Fitting an antibody to the helical face of an Hpt domain-containing protein

A helical surface that mixes nonpolar patches with charged side chains poses a chemical problem: a binder must cover the patches without stranding the charges away from water or a partner. Here that surface belongs to an Hpt domain-containing protein from Pseudoxanthomonas, and the binder is an antibody Fv. All structures and binding effects, however plausible, are computed predictions rather than measurements.

Target: MKMGREQTPPYPVLAALLGGDGRKMRSILRVFHLSVSKDIEAIEQAAARGQWFVVLRLAHRISIGCRQIGEERMAEELISDVVSAIECARTGAGSFARQFRGARHGLIQVLNLAEAYAAADELDSVA

Starting antibody: VH: EVQLVQSGAEVKKPGASVKVSCKASGFTINDYKMHWVRQRPGQGLEWIGWIYPEYSTTMFDPKFQGKARITVDASISTAYLELSRLRSDDTAVYYCSRTYFLYWGQGTLVTVSS VL: AVVMTQTPLSLPVTLGQPASISCKSSQSIPSYNGKSLLNWFQQRPGQSPKRLIYLASNRRSGVPDRFSGSGSGTDFTLKISRVEAEDLGVYYCWQLYYITYTFGQGTKLEIK

The two are predicted to dock like this:
């Protein structure tokens, strides 16, 4: 039962917030996964309709979730990337989808890591 | 306790369709990706696809596009795999699994023969 | 498209001896925060697959410490320090590539 000792404890910000409660951490990470997955799709749909204020509002909501689980860099990069993607689309310099691809990939990797830890009982080693 | 219990074996003729069920207990099925994986006789595992029930969104390996359909009826906590236009090389054990493959159903043998 | 290649496909062993299984991906396995998203299944004869190793080196709860995973990039290894009879079966590496899943062809661990 010592497998988590050789690795950095996962999600130390979230663990501090939740007192190291692995069940609550898994629940929060699952909700994060579901919510961010939905918001990524909503961003792409809103961007296809030119609803740039909605795109920014959704990106901000994702960034808040990212910070709550300790993904500070992703949260900052997401906002910067979305602003740049909107500028490209509005000026005709490129499409939103193409410019958003990097941020989308980064978010998917954050989601995939959260899924791996939540499903693996790894969070129990924090407590 | 998390359990995935699948429907019984099926025997089908080429050209037919089959619908395999996977009943979930111990968790809310809408909260998780549900996967289908097949294993043909003497061969390895092949990922078919997943459904994310909250969003009714599916994803498939390209070779199963248009062949497989995955659905969930959350009211009875059951996922389904439907395969159409069956061929003899679709004979396999079909497994359901939950997100990141921690839990597996017992498998359902589908035999396609004339 | 990503291809996962396992070697060997059949690994005859003597009980009590070590075993080593290789998995090579045609493209670098995605990683995040230094964690490679590469995983291993174990499938005993007549049973459903079960998860063994996740994030390249993390054992699932209840997996004996004689199992260890290692590697990064395209090359990964599963080692069993001392093979026991219950370890016989087929081992698969697998990855989540973007939003789809890819499995290796399997390595059958069997008695010499």
């Amino acid at each position: 039962m010592k497998m988590g000792r050789e690795q950095t404890p996962p999600y130390p910000v979230l663990a501090a917030l939740l007192g190291g409660d692995g069940r609550k951490m898994r629940s929060i990470l699952r909700v994060f996964h579901l919510s961010v997955s939905k918001d990524i799709e909503a961003i792409e749909q809103a961007a296809a309709r030119g609803q740039w204020f909605v795109v920014l509002r959704l990106a901000h909501r994702i960034s808040i979730g990212c910070r709550q689980i300790g993904e500070e860099r992703m949260a900052e990069e997401l906002i910067s990337d979305v602003v740049s993607a909107i500028e490209c689309a509005r000026t005709g310099a490129g499409s939103f989808a193409r410019q958003f691809r990097g941020a989308r990939h980064g978010l998917i990797q954050v989601l995939n890591l959260a899924e791996a830890y939540a499903a693996a009982d790894e969070l129990d080693s924090v407590a | 306790e998390v359990q995935l219990v699948q429907s019984g074996a099926e025997v089908k003729k080429p050209g037919a369709s089959v619908k395999v069920s996977c009943k979930a207990s111990g968790f809310t099925i809408n909260d998780y990706k549900m996967h289908w994986v097949r294993q043909r006789p003497g061969q390895g595992l092949e990922w078919i696809g997943w459904i994310y029930p909250e969003y009714s969104t599916t994803m498939f390996d390209p070779k199963f596009q248009g062949k497989a359909r995955i659905t969930v009826d959350a009211s009875i906590s059951t996922a389904y795999l439907e395969l159409s236009r069956l061929r003899s090389d679709d004979t396999a054990v079909y497994y359901c699994s939950r997100t990141y493959f921690l839990y597996w159903g017992q498998g359902t043998l589908v035999t396609v023969s004339s | 498209a990503v291809v996962m290649t396992q070697t060997p496909l059949s690994l005859p062993v003597t009980l009590g001896q070590p075993a080593s299984i290789s998995c090579k991906s045609s493209q670098s396995i995605p990683s995040y925060n230094g964690k490679s998203l590469l995983n291993w299944f174990q499938q005993r004869p007549g049973q459903s697959p079960k998860r063994l190793i996740y994030l390249a080196s993390n054992r699932r709860s209840g997996v004996p410490d004689r199992f260890s995973g290692s590697g990064s990039g395209t090359d990964f290894t599963l080692k069993i320090s001392r093979v026991e009879a219950e370890d016989l079966g087929v081992y698969y590496c697998w990855q989540l590539y973007y939003i789809t899943y890819t499995f290796g062809q399997g390595t059958k661990l069997e008695i010499k």

Numbering runs sequentially along each chain, not by an antibody scheme. Initially, the heavy chain meets target R30 to K38 and reaches E115, while the light chain follows target R104 to E122. Each variant is made from, and compared with, the baseline, the best design so far.

1. Looking at light-chain Y98E and I99Y, the predicted binding verdict is favorable. In CDR-L3, E98 replaces tyrosine's hydrogen bond to target R104 with a salt bridge and adds a hydrogen bond to target H105. Light-chain Y99 rests against target I108, as isoleucine did. An acid plausibly suits this basic patch, though either mutation could contribute. Both enter the baseline.

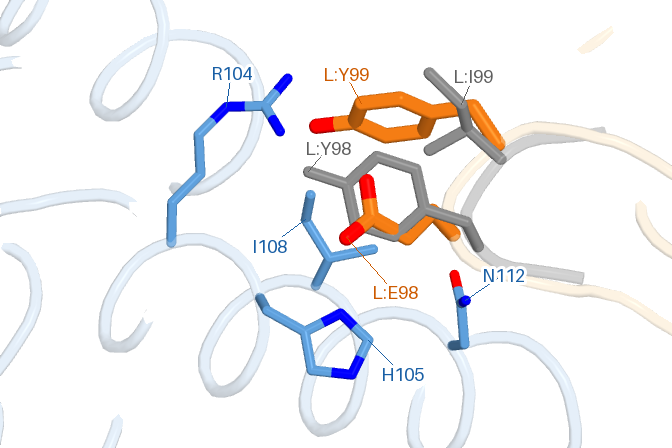
Light-chain Y98E and I99Y, with old side chains gray, new ones orange, and target R104, H105, I108 and N112 blue. Throughout, dashed lines are the polar contacts of just the one model drawn; a bond that most other predictions lack is treated as absent in the text.

2. The variant with heavy-chain E54L and light-chain S61R is predicted to bind far less strongly. Leucine in CDR-H2 keeps contact with target L34 but gives up glutamate's salt bridge to K38, and heavy-chain D31 and Y32 lose polar links to target R30. The arginine in CDR-L2 only grazes target L123 and D124. Lost polar pairing may explain the drop, and the baseline stands.

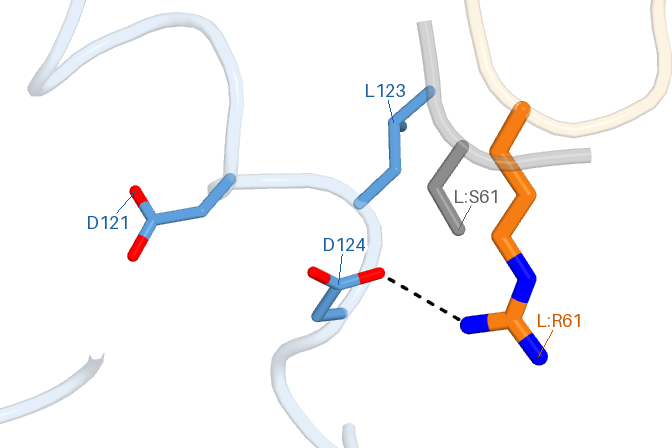
Light-chain S61R beside target D121, L123 and D124.

3. Here heavy-chain Y52W and light-chain L37F raise predicted binding. Tryptophan in CDR-H2 still covers target H33, L34 and S37, though without tyrosine's hydrogen bond to H33. Phenylalanine in CDR-L1 adds target Q109 to leucine's contacts with N112 and L113, and heavy-chain Y55 gains hydrogen bonds to target S37 and E41. Larger rings may fill the interface well enough to offset lost polar links, including the bridge to target K38. Both mutations are kept.

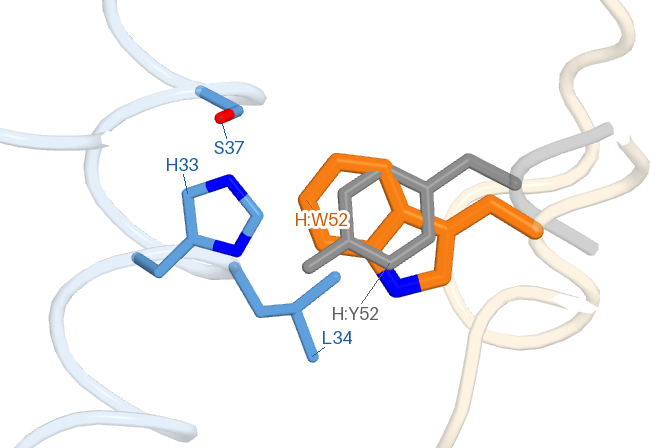
Heavy-chain Y52W with target H33, L34 and S37.

4. Set against the baseline, heavy-chain D31E and W52E with light-chain Y99F underperform in the prediction. Heavy-chain E31 in CDR-H1 preserves the salt bridge to target R30, and light-chain F99 still meets target I108. Heavy-chain E52, however, retains only target L34, and nearby heavy-chain Y55 lets go of target S37. Losing the broad ring is a likely cause, though it is not isolated. None is kept.

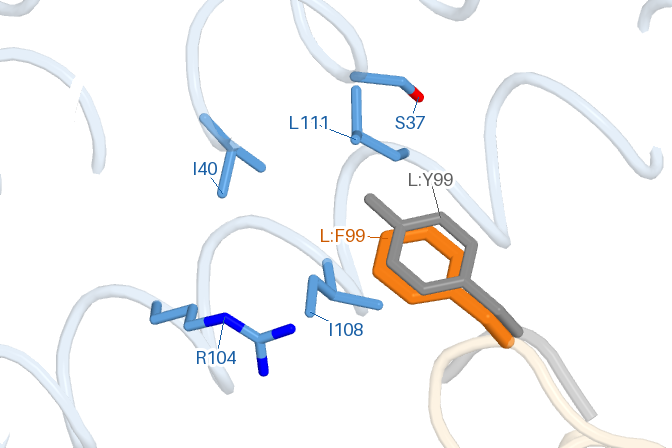
Light-chain Y99F among target S37, I40, R104, I108 and L111.

5. For heavy-chain T57S with light-chain Y54W and R60F, the computed verdict is favorable. The framework tryptophan trades a hydrogen bond to target E122 for wider contact across A116, Y117, A120 and E122. Light-chain F60 in CDR-L2 brushes target A120 and E122, where arginine had no steady contact, while heavy-chain S57 in CDR-H2 drops a faint touch on target E41. Added nonpolar coverage may help. All three carry forward.

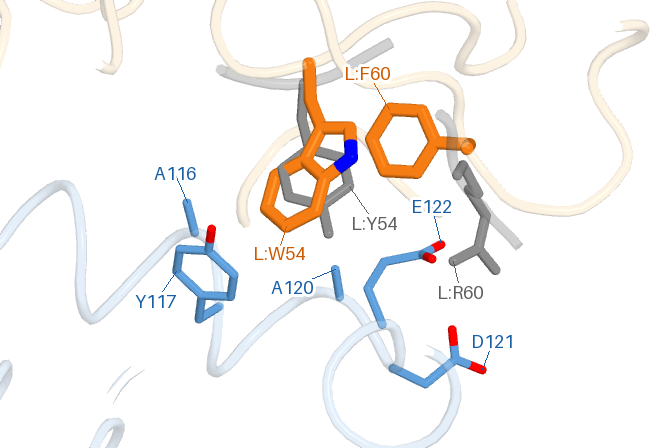
Light-chain Y54W and R60F near target A116, Y117, A120 and E122.

6. The variant with heavy-chain T99S and light-chain S31H is expected to bind about as strongly as the baseline. Serine in CDR-H3 loosens threonine's contact with target E115 and A119. Light-chain position 31 in CDR-L1 still hydrogen-bonds to target Q109 through its backbone, which may be why a different side chain is tolerated. Neither is adopted.

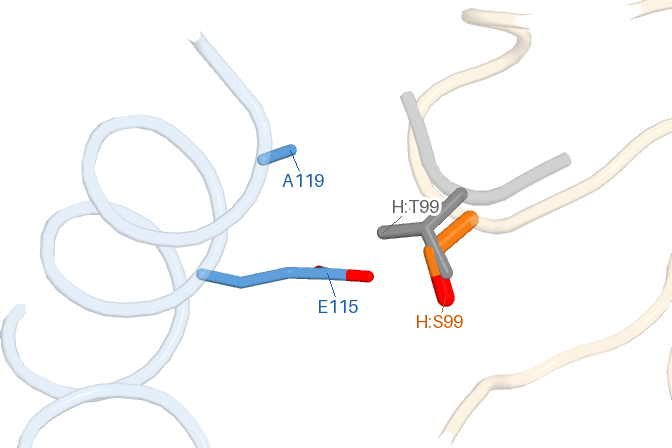
Heavy-chain T99S beside target E115 and A119.

7. Here heavy-chain E54D with light-chain Y97F and E98Y lowers modelled binding. The shorter heavy-chain acid loses the salt bridge that E54 now makes to target R30. In CDR-L3, F97 leaves target H105, and the restored Y98 gives up the bridge to target R104 and the hydrogen bond to H105. This fits a preference for glutamate at light-chain 98, although the losses cannot be separated. The baseline stays.

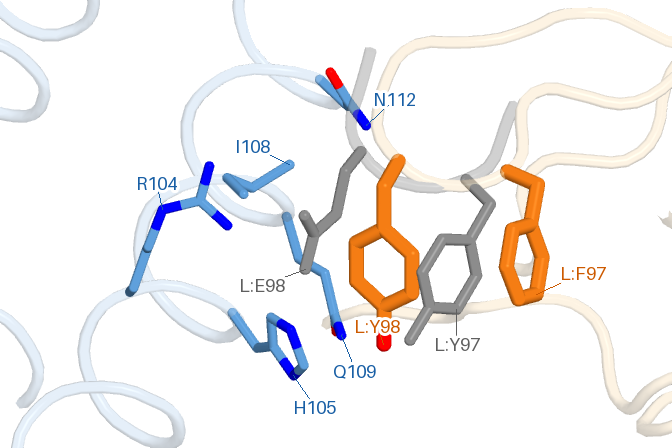
Light-chain E98Y and Y97F with target R104, H105, I108, Q109 and N112.

8. Taken together, light-chain Y32W, F60H and L96N fall short of the baseline in predicted binding. Tryptophan in CDR-L1 keeps the hydrogen bond to target E71 and adds contact with M74 and G106. Histidine only skims target E122, and asparagine in CDR-L3 swaps leucine's packing against target N112 for a hydrogen bond. Hydrogen bonds to target Q109 and H105 disappear elsewhere, so local gains may come at their neighbors' expense. The set is dropped.

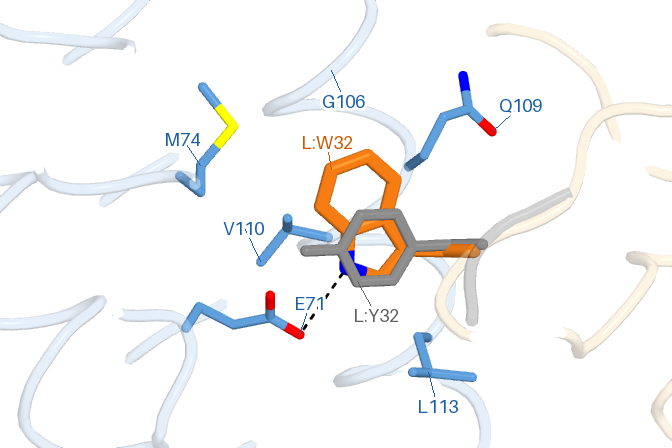
Light-chain Y32W among target E71, M74, G106, Q109 and V110.

9. Looking at heavy-chain Y55W and light-chain W54Y, the predicted verdict is favorable. Tryptophan in CDR-H2 lies across target L34, S37, K38 and now E41, keeping the hydrogen bond to E41 but not the one to the S37 backbone. The light-chain reversion shrinks that position's contact to target A120, while heavy-chain R98 gains a salt bridge to target E122. Tryptophan at light-chain 54 thus appears dispensable in this setting. Both mutations join the baseline.

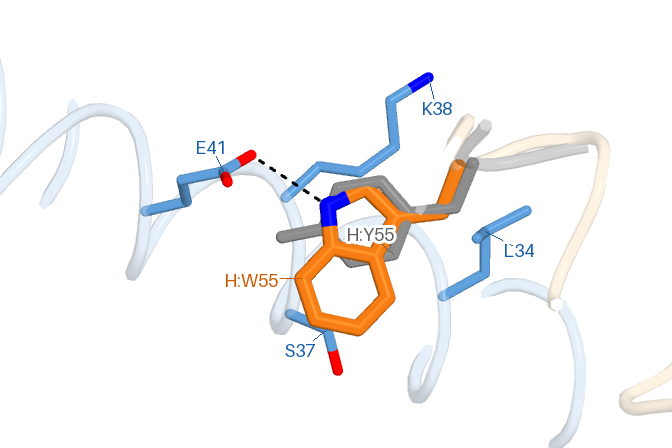
Heavy-chain Y55W with target L34, S37, K38 and E41.

10. The variant with heavy-chain W55A and L102T and light-chain L96N is predicted to bind much less strongly. Alanine reaches only target K38, abandoning L34, S37 and E41. Threonine in CDR-H3 keeps target A119 but loses L123, and asparagine again exchanges packing for a hydrogen bond to target N112. All three remove nonpolar surface, which plausibly explains the size of the loss. None carries forward.

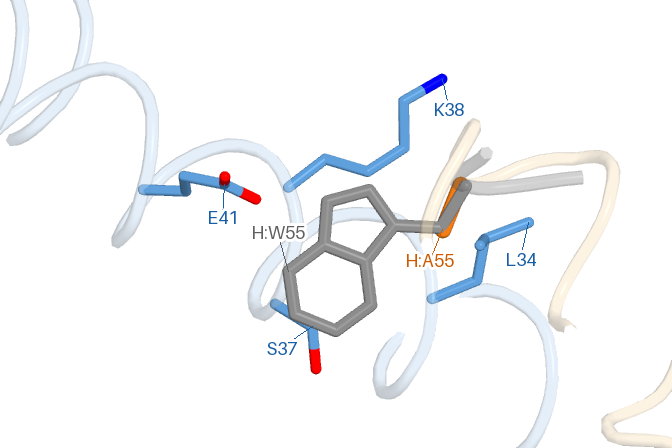
Heavy-chain W55A with target L34, S37, K38 and E41.

11. Here light-chain F37W and Y99L sharply lower predicted binding. In the baseline, the phenylalanine sits against target Q109, N112 and L113, while the tyrosine touches target I108 and hydrogen-bonds to S37. The variant cannot be placed reliably on the target, so no new contacts are available to explain the result. The baseline is retained.

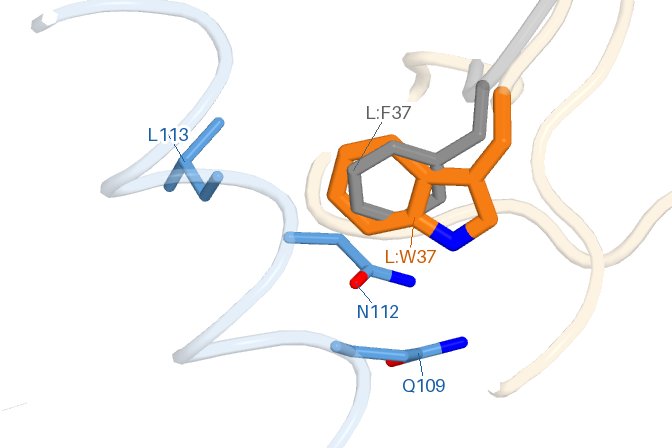
Light-chain F37W near target Q109, N112 and L113.

12. Compared with the baseline, heavy-chain Y100A with light-chain Y32I is computed to perform far worse. The CDR-H3 tyrosine covers target E115, A116 and A119 in the baseline, and the CDR-L1 tyrosine hydrogen-bonds to target E71 while lying along Q109, V110 and L113. With both rings gone, no trustworthy binding geometry emerges. Lost coverage is a reasonable guess, and both mutations are discarded.

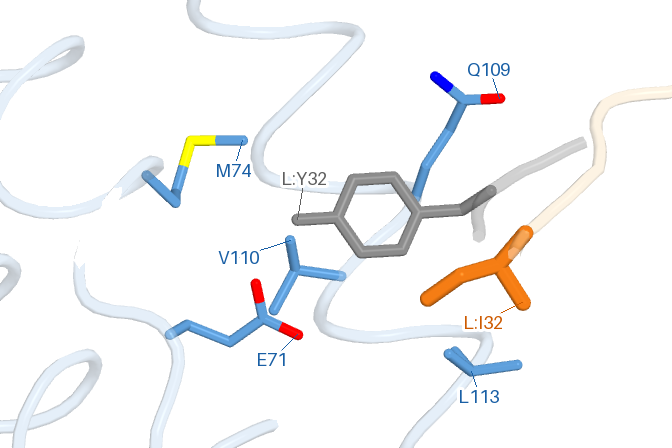
Light-chain Y32I, laid onto the earlier design's pose, with target E71, M74, Q109, V110 and L113.

13. For heavy-chain Y103R with light-chain P30Y and F37T, the predicted verdict is strongly unfavorable. Threonine keeps only target L113, losing Q109 and N112, and arginine gives up faint contacts with target E122 and L123. Light-chain Y30 makes fuller contact than proline, against target Q109 and L113, without rescuing the set. With variants 3 and 11, this suggests that phenylalanine has a suitable size for light-chain 37. The baseline holds.

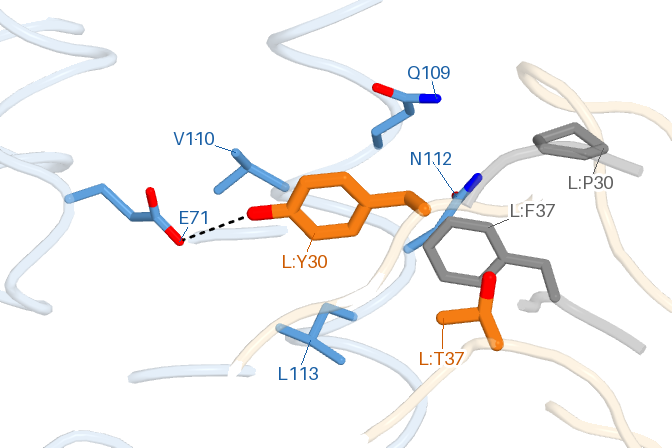
Light-chain F37T and P30Y among target E71, Q109, V110, N112 and L113.

14. The variant with heavy-chain Y103F and light-chain Y32N is expected to bind about as strongly as the baseline. Phenylalanine settles against target L123, which tyrosine merely grazed. Asparagine keeps target Q109 and L113 but loses E71 and V110. Either the effects cancel or the ring at light-chain 32 matters little, which would point toward heavy-chain Y100A as the problem in variant 12. Neither mutation is adopted.

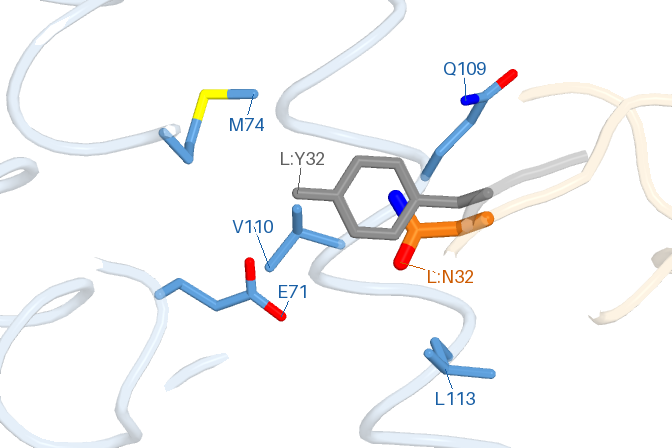
Light-chain Y32N beside target E71, M74, Q109, V110 and L113.

The best design is variant 9, predicted to bind far better than the start, with a confidently modelled interface. It carries heavy-chain Y52W, Y55W and T57S, and light-chain L37F, R60F, Y98E and I99Y.

Final antibody: VH: EVQLVQSGAEVKKPGASVKVSCKASGFTINDYKMHWVRQRPGQGLEWIGWIWPEWSSTMFDPKFQGKARITVDASISTAYLELSRLRSDDTAVYYCSRTYFLYWGQGTLVTVSS VL: AVVMTQTPLSLPVTLGQPASISCKSSQSIPSYNGKSFLNWFQQRPGQSPKRLIYLASNRFSGVPDRFSGSGSGTDFTLKISRVEAEDLGVYYCWQLYEYTYTFGQGTKLEIK

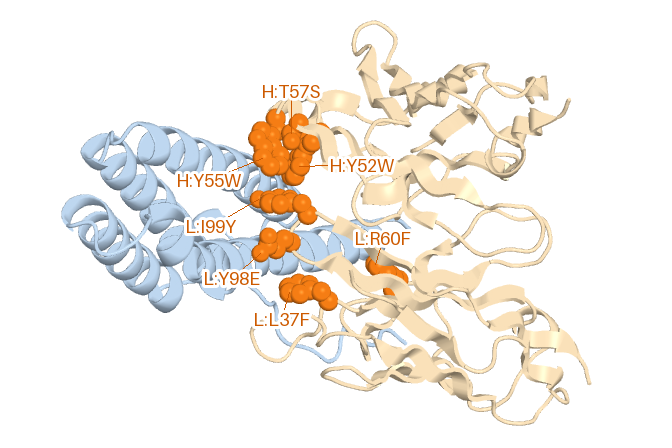
The whole final complex, with the target pale blue, the binder pale orange and side chains that differ from the start as orange spheres.

The predictions favor broad rings over this target's helices, supported by matched charges, although every preference is inferred from grouped mutations. On the heavy chain, they favor tryptophans at 52 and 55 over target H33 to E41, and Y100 and L102 around target A119. On the light chain, they favor F37 against target Q109, N112 and L113, L96 beside target N112, and Y99 at target I108. The favored charge pairs are light-chain E98 with target R104, heavy-chain K33 with target E115, and heavy-chain R98 with target E122. Glutamate also fares best at heavy-chain 54, though its salt bridges come and go.

Heavy-chain 99 and light-chain 31 appear more forgiving. The predictions argue against shrinking the main aromatic side chains, swapping interface leucines for polar residues, or assuming that bigger is always better, since the variants with tryptophan at light-chain 32 or 37 both lose ground.